The target is the HicB-like antitoxin of toxin-antitoxin system domain-containing protein from Pseudoramibacter alactolyticus.

Target sequence: MSRQYSYPAVFDIHPTFFTITFPDLPIEPIRFAAEEIAESFDHAATVLGNYISESLIFGTPLPEPTPLTDLPLTSAQKGVMITISEVL

Starting nanobody, numbered sequentially along the chain: QVQLQESGGGLVQAGGSLRLSCAVSGSLLVITRADWYRQAPGKQRELVASLSFFGNANYADSVKGRFTITRDNAKNTVYLQMNSLKPEDTAVYYCHADIFSLLSEDGVEDYWGQGTQVTVSS

Backbone model:
Amino acid sequence: MSRQYSYPAVFDIHPTFFTITFPDLPIEPIRFAAEEIAESFDHAATVLGNYISESLIFGTPLPEPTPLTDLPLTSAQKGVMITISEVL
Amino acid sequence: QVQLQESGGGLVQAGGSLRLSCAVSGSLLVITRADWYRQAPGKQRELVASLSFFGNANYADSVKGRFTITRDNAKNTVYLQMNSLKPEDTAVYYCHADIFSLLSEDGVEDYWGQGTQVTVSS
């Protein structure tokens, strides 16, 4: 049986690169060239999945995800929900 | 400007195969969800297949085991492999996608293609 987990990711956009952060989770910021947008989604999902799996294994509480509408985004930032499935 | 263009439709005999393609044009984008719909004359548009970014695929019961949705992220292209085609599969097939773009104002937006005709003869 699997369960879905969704957390907002913030893309902070600059002329030639962007960074991804997860405002609800203590995950280090990740940097990508602008052309790597598709790779960045794969990486973000992997990092989120690893964090969630570790939290489930060690019993660390997972915070409630912040709704995209509650994020204080600047004009250079975009939010997107990253959803992954984990086997319980 | 993001645009979706279907191709690969045509006339095929029952039992045959076709592969539909949906090319997503634009730069600095990723397809976060992709769907194929179809509409036969006089019927409502129906979902045929969907694919999440992370690889979860779902199919209508009428096509399960015969159709496969895939994608090629390097080409920003979504495919529908249709095997063991039946006359009942005759329809216009539409690509639909949710797309995240670094260049768009809203982040994730959805788009439709114009459709491609598939005709399966007996």

Every structure and binding outcome we discuss is predicted by computation, and none has been measured.

## Round 1

We begin with Phe53→His/Leu102→Val in the binder. Phe53, in CDR2, rests against the target's Phe41 and Asp42, while Leu102, in CDR3, meets target Ile13, Phe18, Ala34 and Ile37.

The pair is predicted to impair binding, so the starting design remains our baseline. No reliable pose emerges. Both substitutions give up nonpolar surface, which may be the cost.

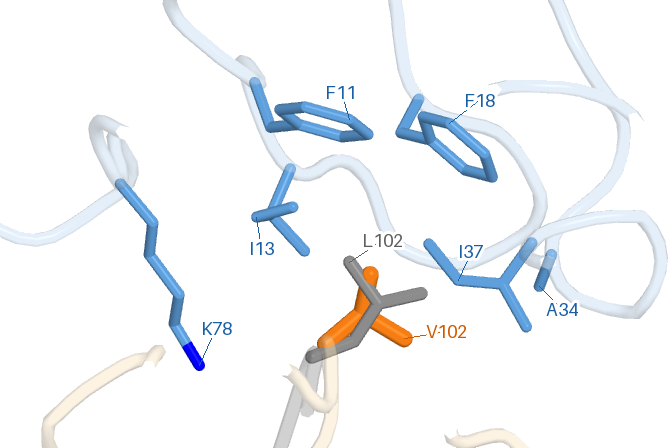
Leu102→Val is shown with the old side chain gray, the new one orange, and target residues including Ile13, Phe18 and Ile37 blue. Throughout, dashed lines are the polar contacts of just the one model drawn; the text follows the consensus of the predictions, so the two can differ.

## Round 2

Next comes Leu102→Met/Glu105→Asp, both in CDR3. The leucine sits in that same hydrophobic patch, and the glutamate just grazes target Lys78.

Predicted binding is weaker, and the baseline stays. The calculation cannot place this binder with confidence, so we can only guess that flexible methionine suits the patch less well than branched leucine.

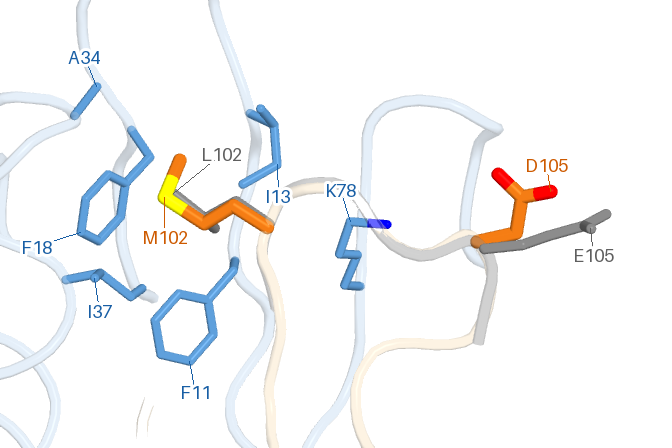
Leu102→Met/Glu105→Asp appears beside target Ile13, Phe18, Ile37 and Lys78.

## Round 3

Leu28→Asn/Phe54→Leu/Asp106→Lys changes one residue in each CDR. Binder Leu28 touches target Ala34, binder Phe54 touches target Ala45, and binder Asp106 has no consistent partner.

The calculation favors this combination, and it becomes the baseline. Asn28 hydrogen-bonds to the backbone of target Ala34 and Ile37 and lies against Glu35 and Ile37, where a loop enters a helix. Leu54 reaches the target's strand residues Gln4, Thr83 and Ile84, while Lys106 only brushes target Gly79.

Elsewhere, binder Glu105 gains a backbone hydrogen bond to target Lys78, binder Leu102 trades target Ala34 for Phe11, and binder Phe53 loses target Asp42. The new bonds and strand contacts plausibly help, but we cannot credit any one substitution.

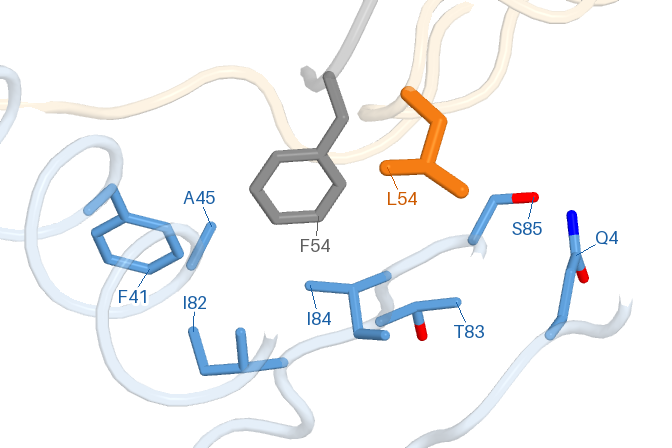
Phe54→Leu is drawn with target Gln4, Ala45, Thr83 and Ile84.

## Round 4

Now consider Thr32→Arg/Phe100→Trp. Thr32, in CDR1, touches target Phe41. Phe100, in CDR3, nestles among target Phe11, Ile37, Phe41, Lys78 and Val80, between helix and strands.

This is strongly disfavored, and we keep neither change. Without a dependable pose, we can only infer that added bulk and charge are hard to accommodate on this largely nonpolar surface.

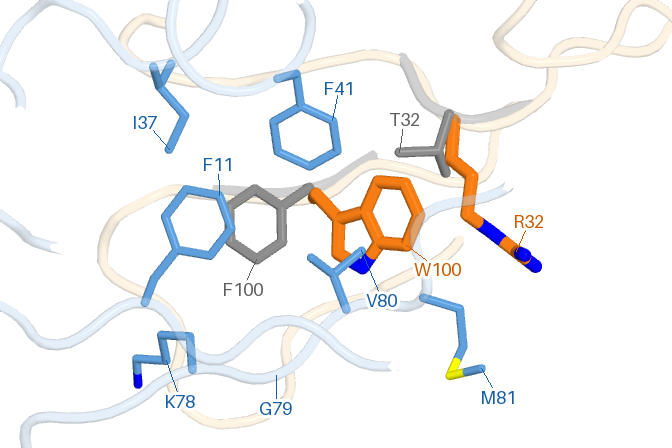
Thr32→Arg/Phe100→Trp is laid onto the earlier design's pose, near target Phe11, Ile37, Phe41 and Val80.

## Round 5

Asn28→Ser/Val108→Asp replaces the asparagine bonded to the target's backbone and a CDR3 valine that leans on target Val80.

The result is computed to be unfavorable, leaving the baseline in place. The binding geometry is uncertain. Serine may be too short to reach the target, and a carboxylate would be a poor neighbor for Val80.

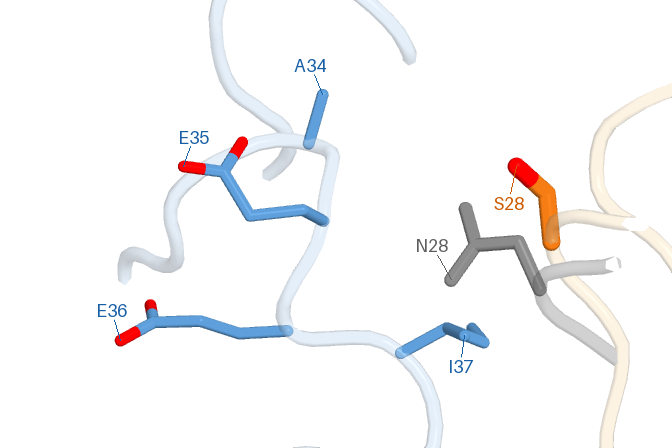
Asn28→Ser faces the target stretch from Ala34 to Ile37.

## Round 6

With Asn28→Leu/Leu102→Phe, we exchange the amide that bonds to target Ala34 and Ile37, and enlarge the residue contacting target Phe11, Ile13, Phe18 and Ile37.

Predicted binding is much weaker, so the pair is dropped. No trustworthy pose shows us why. Leucine cannot make asparagine's side-chain hydrogen bonds, but we cannot separate that from the effect of the ring.

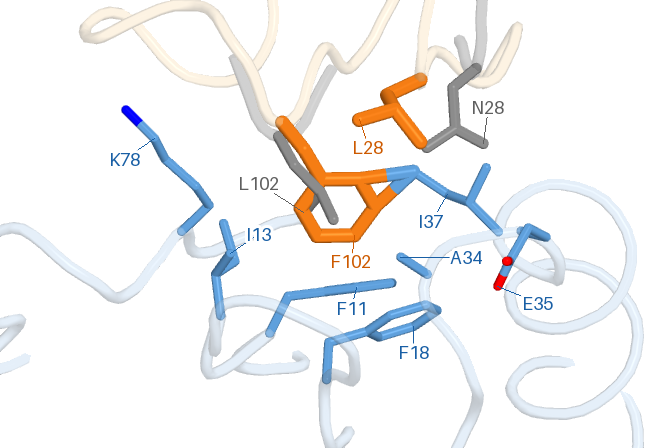
Asn28→Leu/Leu102→Phe is shown among target Phe11, Phe18, Ala34 and Ile37.

## Round 7

What about Asn28→Pro/Ser104→Asn? Asn28 holds the start of the target's helix, and Ser104, in CDR3, makes a backbone hydrogen bond to target Lys78.

Predicted binding is essentially unchanged, and we retain the baseline. Asn104 keeps the bond, as a main-chain interaction allows. Pro28 rests on target Ile37 without hydrogen bonding, so asparagine's bonds appear replaceable, perhaps because proline stiffens the loop.

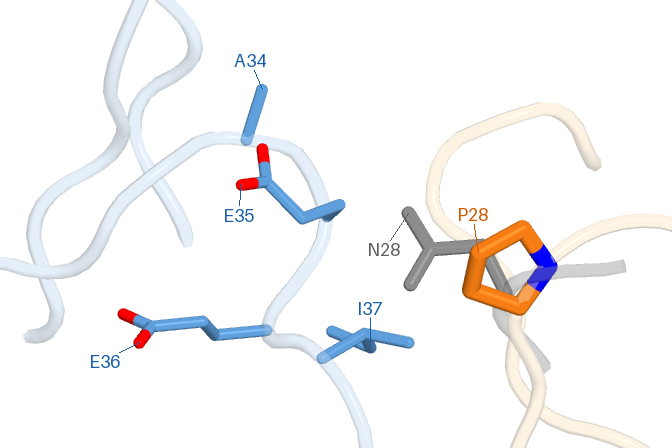
Asn28→Pro appears alongside target Ala34, Glu35, Glu36 and Ile37.

## Round 8

Here we have Asn28→Ser/Leu54→Asn/Lys106→Asp. The outgoing residues respectively bond to the target's backbone, cover its Gln4, Thr83 and Ile84, and skim its Gly79.

The calculation disfavors the trio, and it is set aside. Ser28 hardly reaches target Ile37, Asp106 finds no stable contact, and Asn54 hydrogen-bonds to target Ser85. That new bond apparently does not repay the lost interactions.

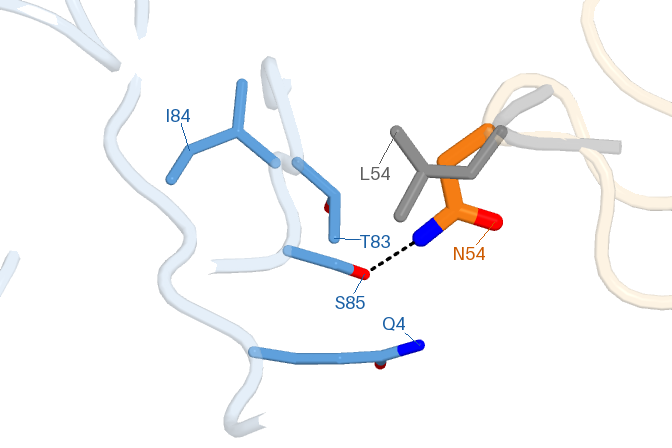
Leu54→Asn is pictured with target Gln4, Thr83, Ile84 and Ser85.

## Round 9

Leu29→Ile/Leu102→Met keeps both positions hydrophobic. Leu29, in CDR1, lightly touches target Ile37, while Leu102 occupies the patch around target Phe11 and Phe18.

These changes are predicted to impair binding and are not kept. The pose is unresolved. Methionine at 102 again accompanies a loss, suggesting a poorer fit, although neither round tests it alone.

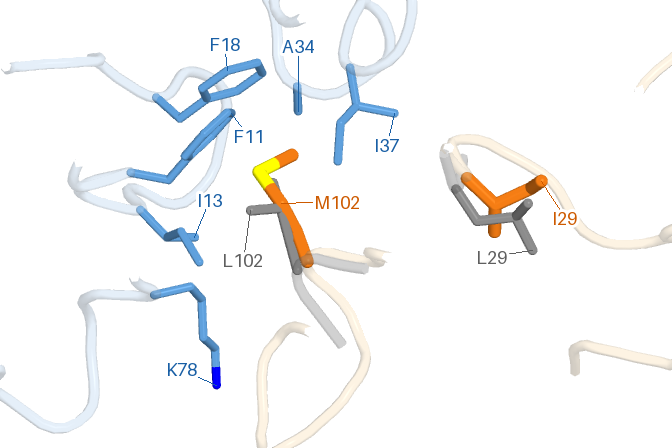
Leu29→Ile/Leu102→Met is drawn near target Phe11, Ile13, Phe18 and Ile37.

## Round 10

Asn28→Leu/Val30→Ala lies entirely in CDR1. Asn28 bonds to target Ala34 and Ile37, and Val30 spans the target's helical Ile37, Ala38 and Phe41.

Predicted binding weakens, so the baseline holds. Leu28 touches only target Ala34, and Ala30 no longer reaches target Ile37. Binder Leu102 shifts from target Phe11 back to Ala34, binder Glu105 loses its bond to target Lys78, and binder Phe53 picks up target Ala45. CDR1 thus seems to influence how the other loops settle.

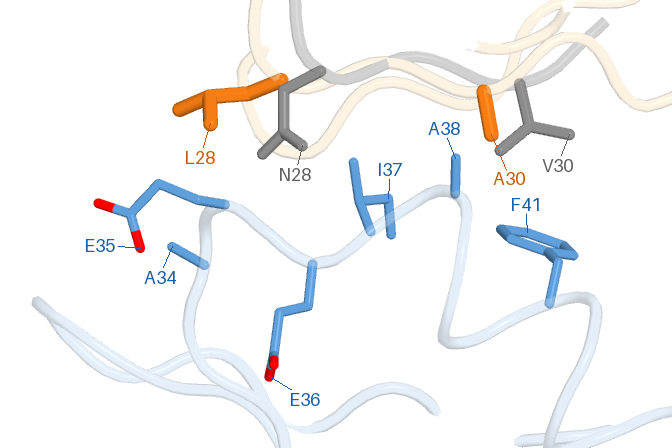
Asn28→Leu/Val30→Ala is shown against target Ala34, Ile37, Ala38 and Phe41.

## Round 11

Asn28→Gln/Leu102→Trp lengthens the amide beside target Ala34 and Ile37 and puts an indole where leucine meets target Phe11, Ile13, Phe18 and Ile37.

The pair is computed to be unfavorable, and we leave it behind. The binder adopts another pose, with Gln28 touching target Met81 and bonding to its backbone, and Trp102 against target Phe41. Tryptophan may be too large for the original site.

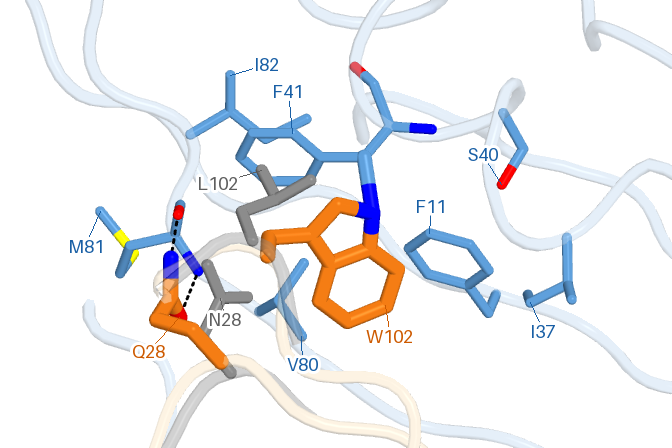
Asn28→Gln/Leu102→Trp is shown near target Phe41 and Met81, with the old binder laid onto the new pose.

## Round 12

We turn to Phe53→Thr/Leu54→Asn/Val108→Asp. In that order, the old side chains cover the target's Phe41, its strand surface around Thr83, and its Val80.

The calculation strongly disfavors this set, and the baseline is unchanged. It finds no convincing arrangement of the complex. Making three hydrophobic contact residues polar probably sacrifices too much buried nonpolar surface.

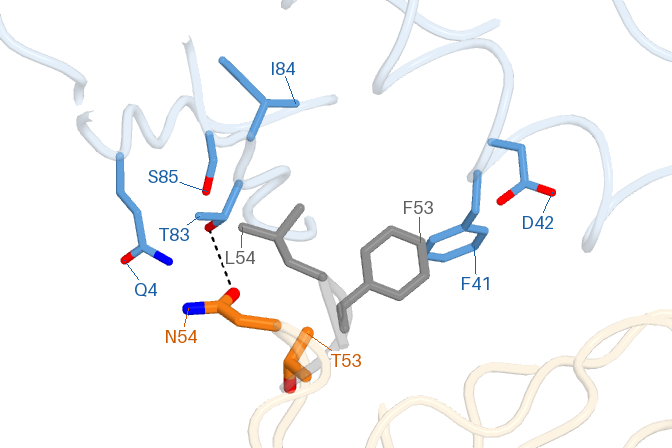
Phe53→Thr/Leu54→Asn appears with target Gln4, Phe41, Thr83 and Ile84.

## Round 13

Back in CDR1, we have Leu29→Trp/Thr32→Met. The leucine makes only glancing contact with target Ile37, and the threonine sits against target Phe41.

The pair is predicted to improve binding, and both substitutions enter the baseline. Met32 touches target Val80 as well as Phe41, Trp29 merely brushes target Ile37 and Ala38, and binder Val30 loses target Ala38. Methionine's long nonpolar reach from helix to strand is a plausible explanation, though tryptophan may also contribute.

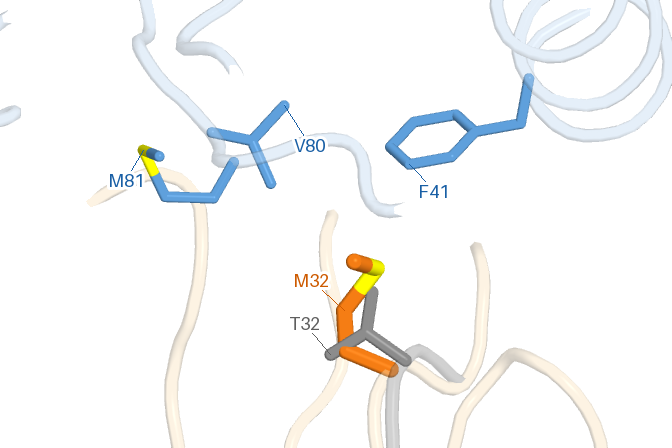
Thr32→Met is drawn beside target Phe41, Val80 and Met81.

## Round 14

Ser104→Leu/Glu105→Lys/Val108→Asp alters CDR3. The serine and glutamate both make backbone hydrogen bonds to target Lys78, and the valine contacts target Val80.

Predicted binding is far weaker, and none of these is carried forward. Leu104 and Asp108 lack lasting contacts, while Lys105 just skims target Ile13. Binder Ser101 now bonds to target Lys78 and binder Val30 regains target Ala38, apparently without compensating. Side-chain changes may therefore disturb backbone bonds by reshaping a loop.

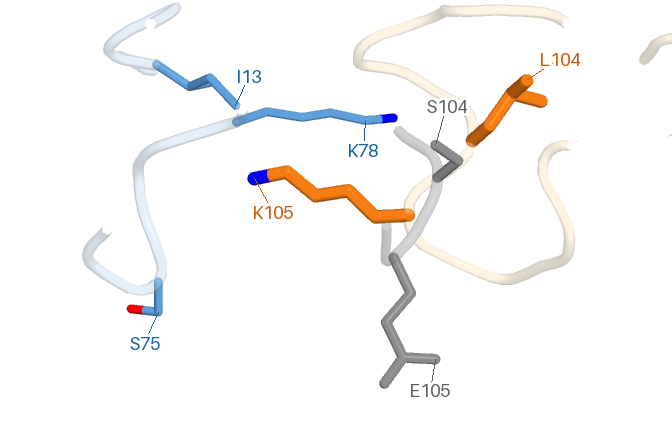
Ser104→Leu/Glu105→Lys is pictured near target Ile13, Ser75 and Lys78.

## Round 15

Leu54→Ser/Phe100→Leu shrinks two side chains. Leu54 lies on target Gln4, Thr83 and Ile84, and Phe100 sits among target Phe11, Ile37, Phe41, Lys78 and Val80.

This is disfavored by the calculation, so we keep the baseline. The pose changes: Ser54 touches target Pro15 and bonds to its backbone, while Leu100 meets only the target's helical Ile37, Ala38 and Phe41. The original side chains may help anchor the binder to the strands.

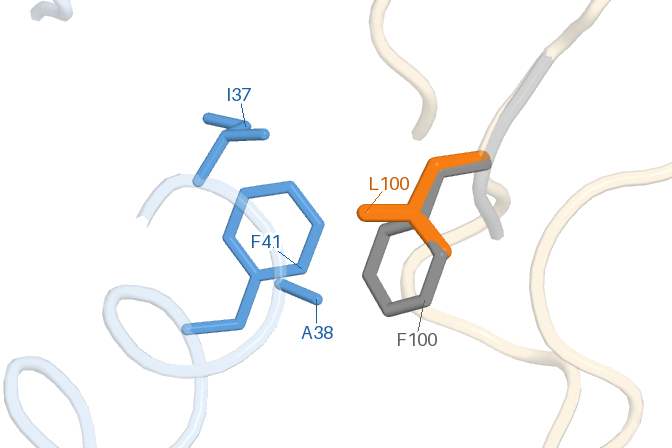
Phe100→Leu appears beside target Ile37, Ala38 and Phe41, with the old binder laid onto the new pose.

## Round 16

Next is Phe53→His/Phe100→Ile/Ser104→Thr. Both rings contact target Phe41, with Phe100 also reaching the target's strands, and the serine bonds to target Lys78.

The combination is computed to be highly unfavorable and is discarded. Its placement is too uncertain to read contacts from. Every replacement of either phenylalanine has accompanied a loss, which suggests that their shapes matter.

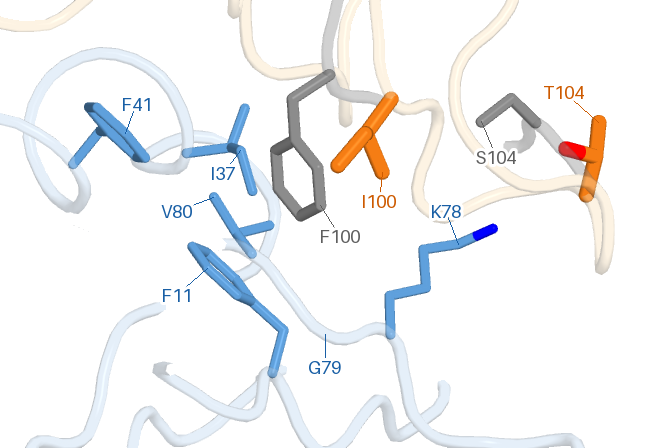
Phe100→Ile/Ser104→Thr is shown with target Phe11, Phe41, Lys78 and Val80.

## Round 17

Now take Leu102→Phe/Ser104→Gly. Leu102 touches target Phe11, Ile13, Phe18 and Ile37, and Ser104 has its backbone bond to target Lys78.

Predicted binding is stronger, giving us a new baseline. Both positions keep their partners, and binder Val30 recovers target Ala38. The ring may fill the aromatic patch more fully, with glycine letting the loop adjust. Recall that Phe102 accompanies a large loss in round 6, where the binder also lacks Asn28, so its value may depend on context.

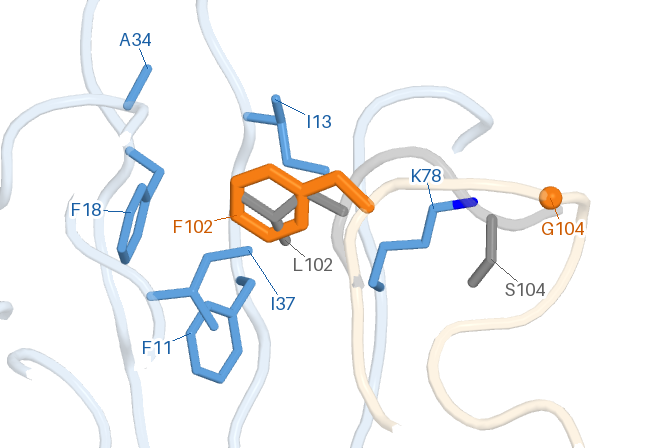
Leu102→Phe/Ser104→Gly is drawn among target Phe11, Ile13, Phe18, Ile37 and Lys78.

## Round 18

Asn28→Leu/Met32→Thr/Leu54→Asn spans CDR1 and CDR2. Asn28 bonds to the target's backbone, Met32 bridges target Phe41 and Val80, and Leu54 now covers target Ser85 along with Gln4, Thr83 and Ile84.

The set is predicted to impair binding greatly, and the baseline stands. Leu28 keeps only target Glu35, Thr32 keeps only target Phe41, and Asn54 scarcely meets the strands. The losses at these sites probably add up.

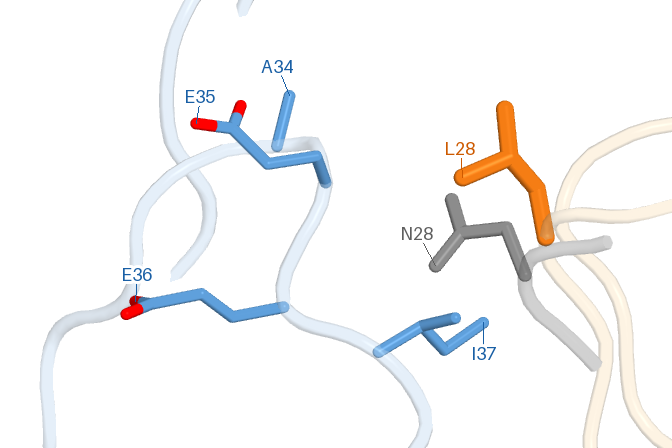
Asn28→Leu appears next to target Ala34, Glu35, Glu36 and Ile37.

## Round 19

Met32→Tyr/Leu54→His/Val108→Met enlarges the residues that respectively touch the target's Phe41 and Val80, its strands around Thr83, and its Val80.

The calculation heavily disfavors the change, and we do not adopt it. Tyr32 keeps both partners and adds a hydrogen bond to the backbone of target Met81. However, His54 retains only target Thr83, Met108 hardly contacts target Val80, and binder Val30 loses target Ile37 and Ala38. The added bulk may prevent a close fit.

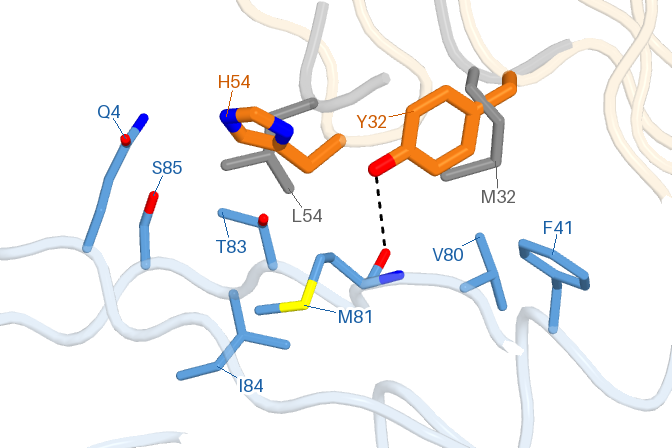
Met32→Tyr/Leu54→His is shown with target Phe41, Val80, Met81 and Thr83.

## What the target wants

The best design is the baseline from round 17, with a confidently modelled interface and much stronger predicted binding than the start. It carries Leu28→Asn/Leu29→Trp/Thr32→Met/Phe54→Leu/Leu102→Phe/Ser104→Gly/Asp106→Lys.

Final sequence: QVQLQESGGGLVQAGGSLRLSCAVSGSNWVIMRADWYRQAPGKQRELVASLSFLGNANYADSVKGRFTITRDNAKNTVYLQMNSLKPEDTAVYYCHADIFSFLGEKGVEDYWGQGTQVTVSS

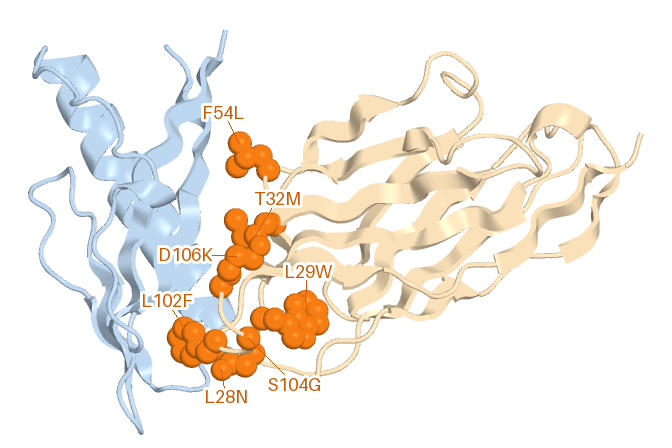
The whole final complex has the target in pale blue, the binder in pale orange, and side chains that differ from the start as orange spheres.

Because substitutions always come in groups here, our lessons about single positions are inferences. The predictions favor a hydrophobic center, with binder Phe100 between the target's helix and strands and binder Phe102 against target Phe11, Ile13, Phe18 and Ile37. Around it, they favor the binder's Val30, Met32 and Phe53 on target Phe41, its Val108 on target Val80, and its Leu54 on the strands around target Thr83.

At the edges, they favor binder Asn28 bonding to the target's backbone, though proline appears tolerated, and a CDR3 whose Gly104 and Glu105 keep backbone bonds to target Lys78. They argue against polar replacements at binder positions 53, 54 and 108, arginine or tyrosine at 32, valine, methionine or tryptophan at 102, and giving up Phe100. In these predictions, an extra hydrogen bond does not make up for losing close nonpolar packing.